# A nanobody against Desulfitibacter tRNA-(guanine-N1)-methyltransferase

The surface of interest is a patch of strands and loops where acidic, aromatic and aliphatic side chains lie close together. It belongs to tRNA-(guanine-N1)-methyltransferase from Desulfitibacter, and the sequence shown may be just one domain. Every structure and outcome here is computed, and none comes from a binding measurement.

Target: MKVTDEKSLVEKVPFRAKIDGEPIIIIKVEDELFALHNQCPHLGCALHKGELEGYFLKCPCHDWIFDIRTGEFIDATEIKLPLYQTKIEEGTVYIFKEGRVD

Starting nanobody: QVQLVESGGGSVQAGGSLRLSCAASGRTDIIRIMAWFRQAPGKERENVAVIFLRFGTAYYAESVKGRFTISRDNAKNTVYLQMNSLKPEDTAVYYCAALLRLDVSPFRPEYYNYWGQGTQVTVSS

Structure prediction before any mutation:
């Protein structure tokens, strides 16, 4: 699914989007793209409002920190944000819902 | 270069409290995470508490949750470990450590770049 142009993505600035009605964020770090569910599993806060440092994204409502590469809550890795596959073709960003969450 | 100096160790009866301090000096601007580790005789060094310096967020080993609190003084480049309700199994050498990276687990001692000399904590029954 086409989401945006690559040039609209700013390094380490979450970009809000939707796929099939699901709220997502896209984050660019060092020319890699990470796409994650935009809802913290703790209390549902929008993660695009959180702080990013390195690969660690802090929920803005509570102090839950997630690794954006895996979606894992760092304190209990069995708690994961859904991830989405990303693809760039000719400067356009596409997002795909993964068939299974690993 | 970073130097870490611990203080506050000692002996205490079970149920007592101690407060450890770790002062960082040198190039403290490159530190991202501070942690306390401990090592009892014959055991592996284990994480006790971690604090992300920018976020202010802390995490604790399950064995110390609710009893220990890691905190920082933003102005003094110092972190503290308040240890309450101490048990004999808390007896160990406690180490302060500094991590410069945000792409590795902060719970693993092998990733930490700088270490203090350690301070002995002894909890008697």
């Amino acid at each position: 699914m086409k989401v945006t142009d690559e040039k609209s993505l700013v390094e380490k600035v979450p970009f809000r989007a939707k796929i099939d009605g699901e709220p997502i964020i896209i984050i660019k770090v060092e020319d890699e793209l990470f796409a994650l569910h935009n809802q913290c599993p703790h209390l549902g806060c929008a993660l695009h409002k959180g702080e990013l440092e390195g690969y660690f994204l802090k929920c803005p409502c509570h102090d839950w920190i997630f690794d954006i590469r895996t979606g894992e809550f760092i304190d209990a890795t069995e708690i994961k944000l859904p991830l989405y596959q990303t693809k760039i073709e000719e400067g356009t960003v596409y997002i795909f819902k993964e068939g299974r969450v690993d | 270069q970073v130097q870490l100096v611990e203080s506050g160790g000692g002996s205490v009866q079970a149920g007592g409290s101690l407060r450890l301090s770790c002062a960082a000096s040198g190039r403290t601007d490159i530190i991202r995470i501070m942690a306390w580790f401990r090592q009892a005789p014959g055991k592996e060094r284990e994480n006790v508490a971690v604090i992300f310096l920018r976020f202010g967020t802390a995490y604790y080993a399950e064995s110390v949750k609710g009893r220990f609190t890691i905190s920082r003084d933003n102005a003094k480049n110092t972190v503290y470990l308040q240890m309450n309700s101490l048990k004999p199994e808390d007896t160990a050498v406690y180490y302060c450590a500094a991590l410069l990276r945000l792409d590795v687990s902060p719970f693993r001692p092998e990733y930490y770049n700088y270490w203090g000399q350690g301070t002995q904590v002894t909890v008697s029954s």

Numbering runs sequentially along each chain, without an antibody numbering scheme. Every replacement is in the binder, and each variant is built on and compared with the baseline, the best design so far. The starting nanobody has no reliably modelled placement on the target.

## Y59S

Q: What does Y59S, in CDR2, do?

A: The variant ranks worse. Serine keeps a hydroxyl but gives up the aromatic ring. Neither design docks convincingly, so no lost contact can be blamed.

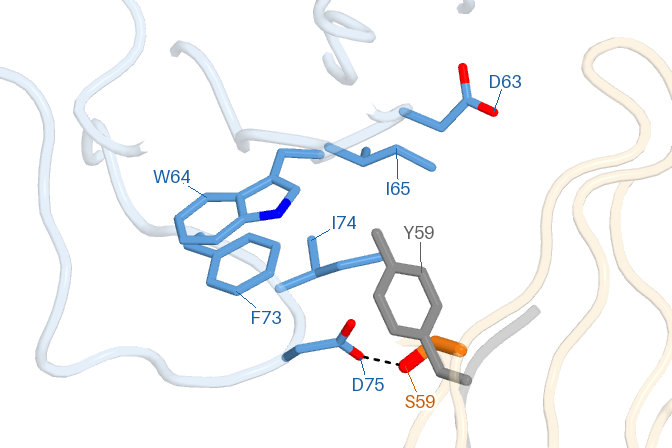
Y59S near target D63, I65 and F73, with the old side chain gray, the new one orange and target residues blue, as in all close-ups. Dashes in these pictures mark polar contacts in a single prediction; the discussion ignores those that don't recur across predictions.

## D103S and E110R

Q: How does CDR3 respond to D103S with E110R?

A: Predicted affinity is lower. The pair removes two negative charges and adds a positive one, but the placement stays uncertain and leaves the drop unexplained.

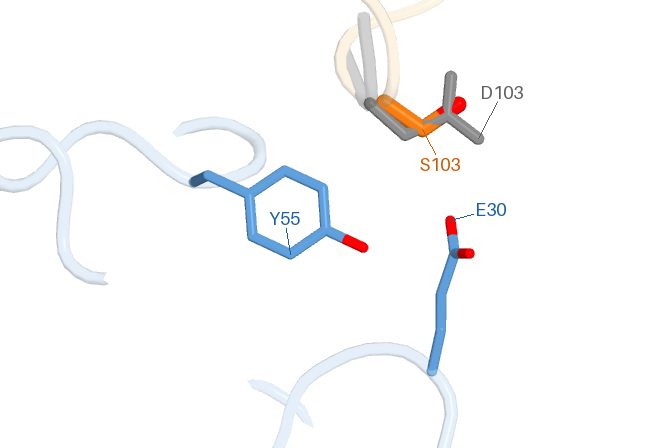
D103S near target E30 and Y55, with the old binder laid onto the new pose.

## F52L and L102R

Q: What follows from F52L in CDR2 and L102R in CDR3?

A: This variant scores below the baseline. An aromatic ring disappears and a hydrophobic side chain becomes charged. With no dependable pose, either could be responsible.

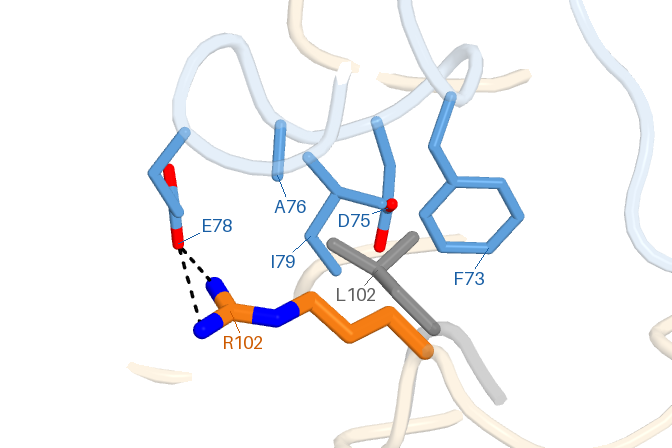
L102R near target F73, D75 and E78, with the old binder laid onto the new pose.

## F52H and F55Y

Q: What happens when CDR2 takes F52H and F55Y?

A: The pair is predicted to diminish binding. Both positions keep a ring and become more polar, and the model still cannot settle on an interface.

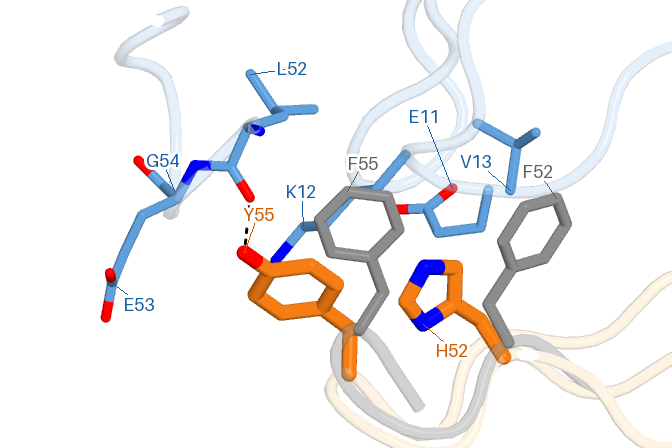
F52H and F55Y near target L52, E53 and G54, with the old binder laid onto the new pose.

## Y59S and L102I

Q: How does Y59S fare alongside L102I?

A: It ranks worse, again without a trustworthy pose. Isoleucine moves the branch point at binder position 102 nearer the backbone, but Y59S is unfavorable alone, so this says little about isoleucine.

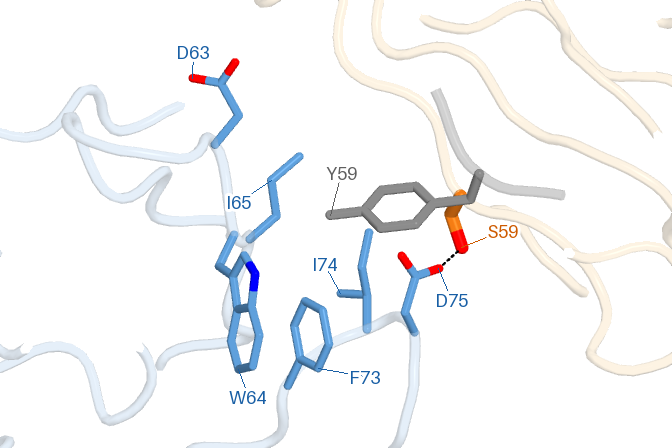
Y59S near target D63, I65 and I74.

## F52Y and F107L

Q: Where do F52Y in CDR2 and F107L in CDR3 leave the design?

A: They leave it scoring below the baseline. One ring gains a hydroxyl and the other gives way to an aliphatic chain. Docking remains too doubtful to suggest a cause.

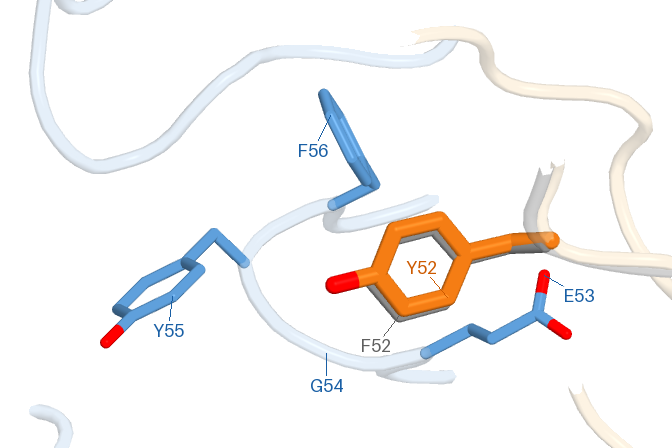
F52Y near target E53, Y55 and F56, with the old binder laid onto the new pose.

## R54W and D103S

Q: What is the effect of R54W in CDR2 plus D103S?

A: Predicted affinity falls. Opposite charges are exchanged for a bulky ring and a small polar group, and no credible interface emerges to separate their effects.

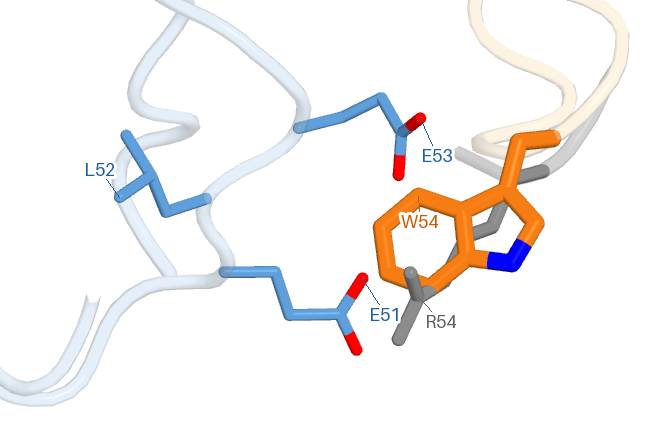
R54W near target E51, L52 and E53.

## R54H and Y59V

Q: How do R54H and Y59V compare with the baseline?

A: Together they rank worse. Both CDR2 side chains get shorter, and the placement is still unresolved, so contacts offer no explanation. The starting sequence remains the baseline.

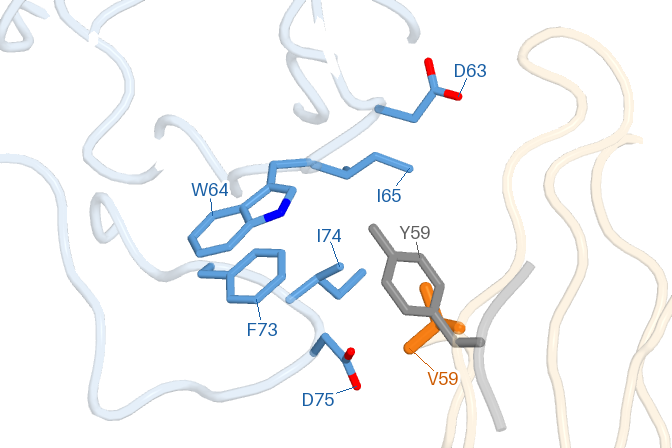
Y59V near target D63, I65 and F73.

## L102V

Q: What does L102V do on its own?

A: It ranks far better and becomes the baseline. The nanobody now has a credible pose, with its V102 resting against target E53, G54 and F56.

Valine is one carbon shorter than leucine and branches next to the backbone. It plausibly lets CDR3 nestle against the target's glycine, which has no side chain to keep it away. That is an inference, since the leucine has no reliable pose for comparison.

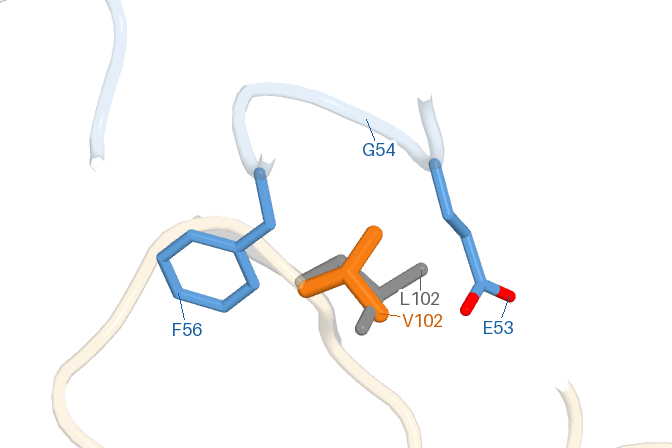
L102V beside target E53, G54 and F56.

## R54K and S105L

Q: What comes of R54K in CDR2 with S105L in CDR3?

A: The pair is predicted to boost binding, and both replacements are carried forward. Like the arginine before it, binder K54 lies against target E53, and it adds a hydrogen bond to the backbone of target L52. Binder S105 had no lasting contact, whereas L105 reaches target F56 and I74.

Lysine keeps a positive charge near an acidic residue, and leucine suits two hydrophobic neighbors. Either or both may account for the gain.

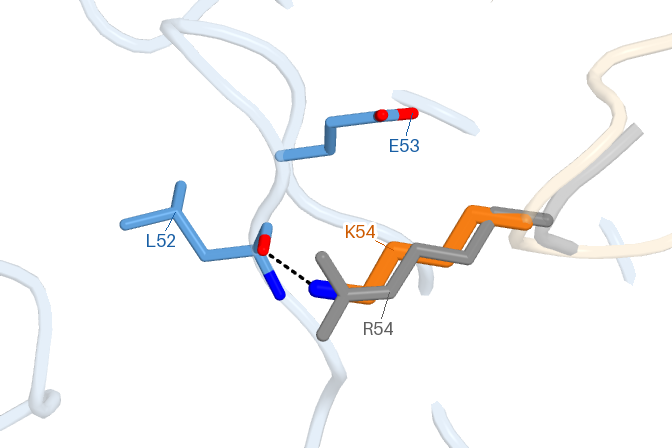
R54K beside target L52 and E53.

## T57V and F107Y

Q: How does the design take T57V in CDR2 and F107Y in CDR3?

A: Predicted affinity is higher, and both join the baseline. Binder V57 gives up threonine's hydrogen bond to target D63, but still touches D63 and I65 and now meets target K58. Binder Y107 keeps phenylalanine's contact with target I74 and adds a hydrogen bond to that residue's backbone.

In effect, a hydroxyl leaves one site and appears at another. Valine may pack better and tyrosine may anchor its ring, but neither is tested alone.

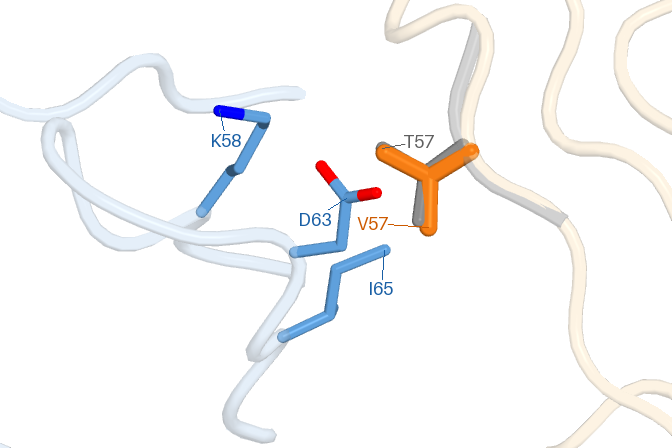
T57V beside target K58, D63 and I65.

## K54H and Y59K

Q: What results from K54H and Y59K in CDR2?

A: The variant scores below the baseline. Binder H54 stays against target E53 but loses the hydrogen bond to the L52 backbone. Binder Y59 lay across target I65, F73, I74 and D75 and hydrogen-bonded to the backbones of D63 and I65. Lysine retains the D63 bond and the D75 contact, adding a salt bridge to D75, but loses the rest.

The changes spread: the binder's framework K65 loses its own salt bridge to target D75, and binder Y107 leaves target I74 to hydrogen-bond with D75. The new charge pair apparently cannot offset these losses, though the two replacements share the result.

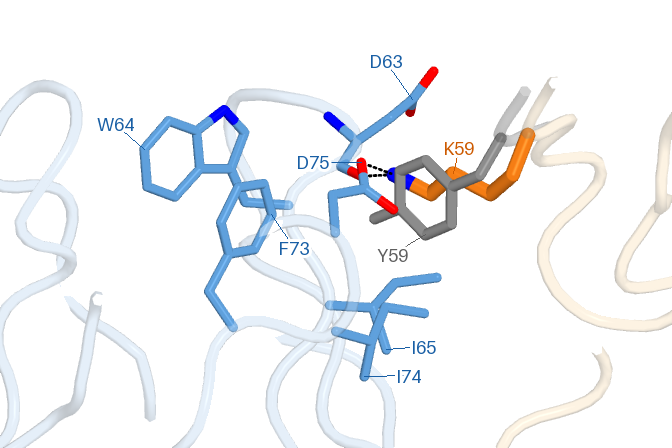
Y59K near target D63, I65, F73, I74 and D75.

## Y107D

Q: What happens with Y107D in CDR3?

A: Predicted affinity is far lower. Aspartate keeps neither the tyrosine's packing on target I74 nor its hydrogen bond to that backbone, and finds no steady partner. Binder L105 also loses touch with target F56.

A short acidic side chain probably cannot cover the isoleucine, and target D75 next door may repel it. The ring also seems to support neighboring CDR3 contacts.

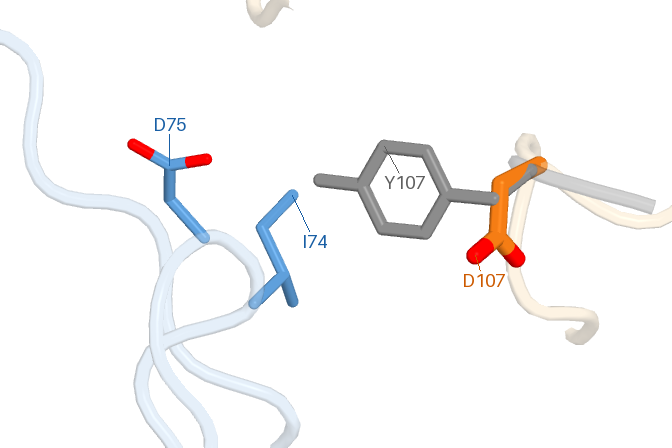
Y107D near target I74 and D75.

## Y59D

Q: How does Y59D affect the design?

A: It ranks about level with the baseline and is not kept. The nanobody adopts a different pose, in which its D59 touches target F56 and forms a salt bridge with target R69. The tyrosine's backbone hydrogen bonds and its contacts around target I65 and F73 are gone.

A different arrangement apparently compensates, so the tie does not show that aspartate can do tyrosine's job in the baseline pose.

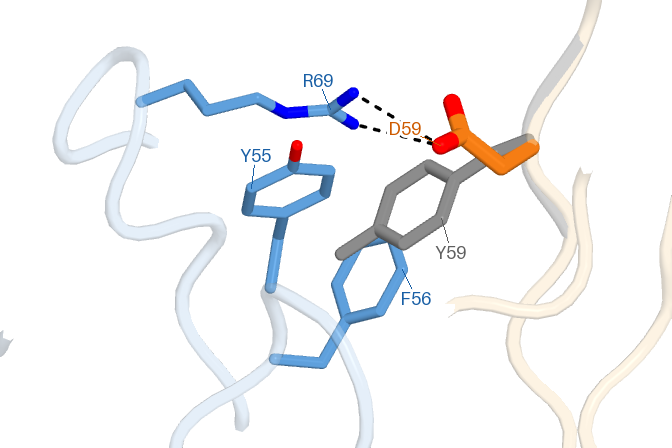
Y59D near target Y55, F56 and R69, with the old binder laid onto the new pose.

## V57T and V102N

Q: What do V57T in CDR2 and V102N in CDR3 do together?

A: The variant ranks far worse, and its placement becomes unreliable. In the baseline, binder V57 touches target K58, D63 and I65. Binder V102 sits against target E53, G54 and F56, with a main-chain hydrogen bond to target Y55.

Both replacements add polarity. Earlier baselines dock with threonine at 57, so asparagine is the likelier cause, perhaps fitting poorly against target F56, though it is not isolated here.

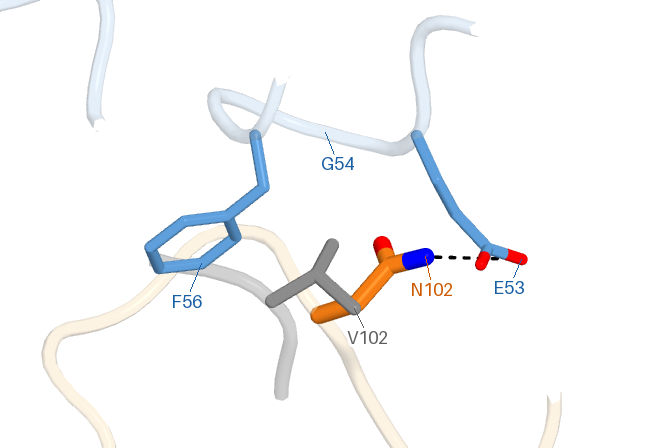
V102N near target E53, G54 and F56.

## F55H

Q: What is the outcome of F55H in CDR2?

A: It is predicted to diminish binding sharply, and no convincing pose survives. Binder F55 spans target E51, L52, E53, F56, K58 and I65, where hydrophobic side chains and the carbon stems of charged ones can cradle a ring. Histidine is smaller and more polar, and probably fills this site poorly.

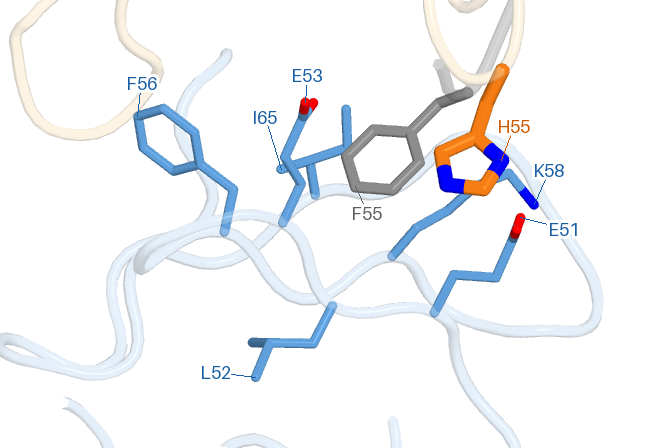
F55H near target E51, L52, E53, F56, K58 and I65, with the variant laid onto the earlier design's pose.

## The resulting design

The best design carries R54K, T57V, L102V, S105L and F107Y. It ranks far better than the start, and its predicted interface is moderately confident.

Final nanobody: QVQLVESGGGSVQAGGSLRLSCAASGRTDIIRIMAWFRQAPGKERENVAVIFLKFGVAYYAESVKGRFTISRDNAKNTVYLQMNSLKPEDTAVYYCAALLRVDVLPYRPEYYNYWGQGTQVTVSS

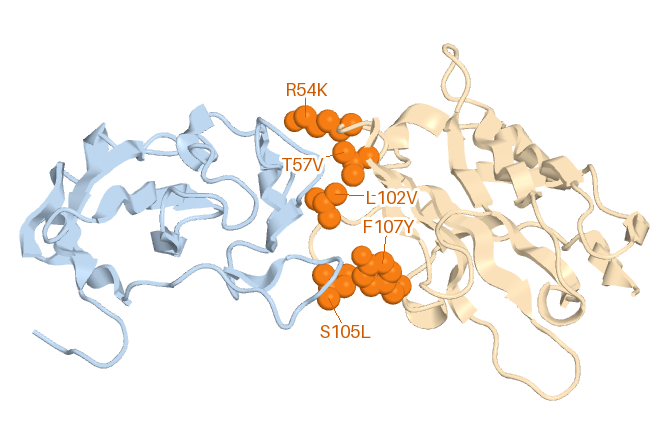
The whole final complex, with the target pale blue, the binder pale orange and side chains that differ from the start as orange spheres.

## What this target wants from a binder

The predictions favor hydrophobic cover for target F56, I65 and I74. The clearest evidence, from single replacements, supports a compact valine at binder position 102, phenylalanine at 55, and tyrosine over aspartate at 107. Binder L105 and V57 extend the cover, though each arrives with another replacement. Binder F52 touches all three of these target residues, and Y59 combines broad packing with backbone hydrogen bonds.

Around that core, the model pairs binder R32 with target E53 and binder K65 with target D75. Binder K54 and Y107 hydrogen-bond to the target's backbone, while binder D103 rests on target Y55 and makes a backbone hydrogen bond with target R69.

The predictions argue against histidine at binder position 55, aspartate at 107, and leucine or, less certainly, a polar side chain at 102. Trading tyrosine's broad contact at 59 for a salt bridge brings no predicted gain in either variant that does so.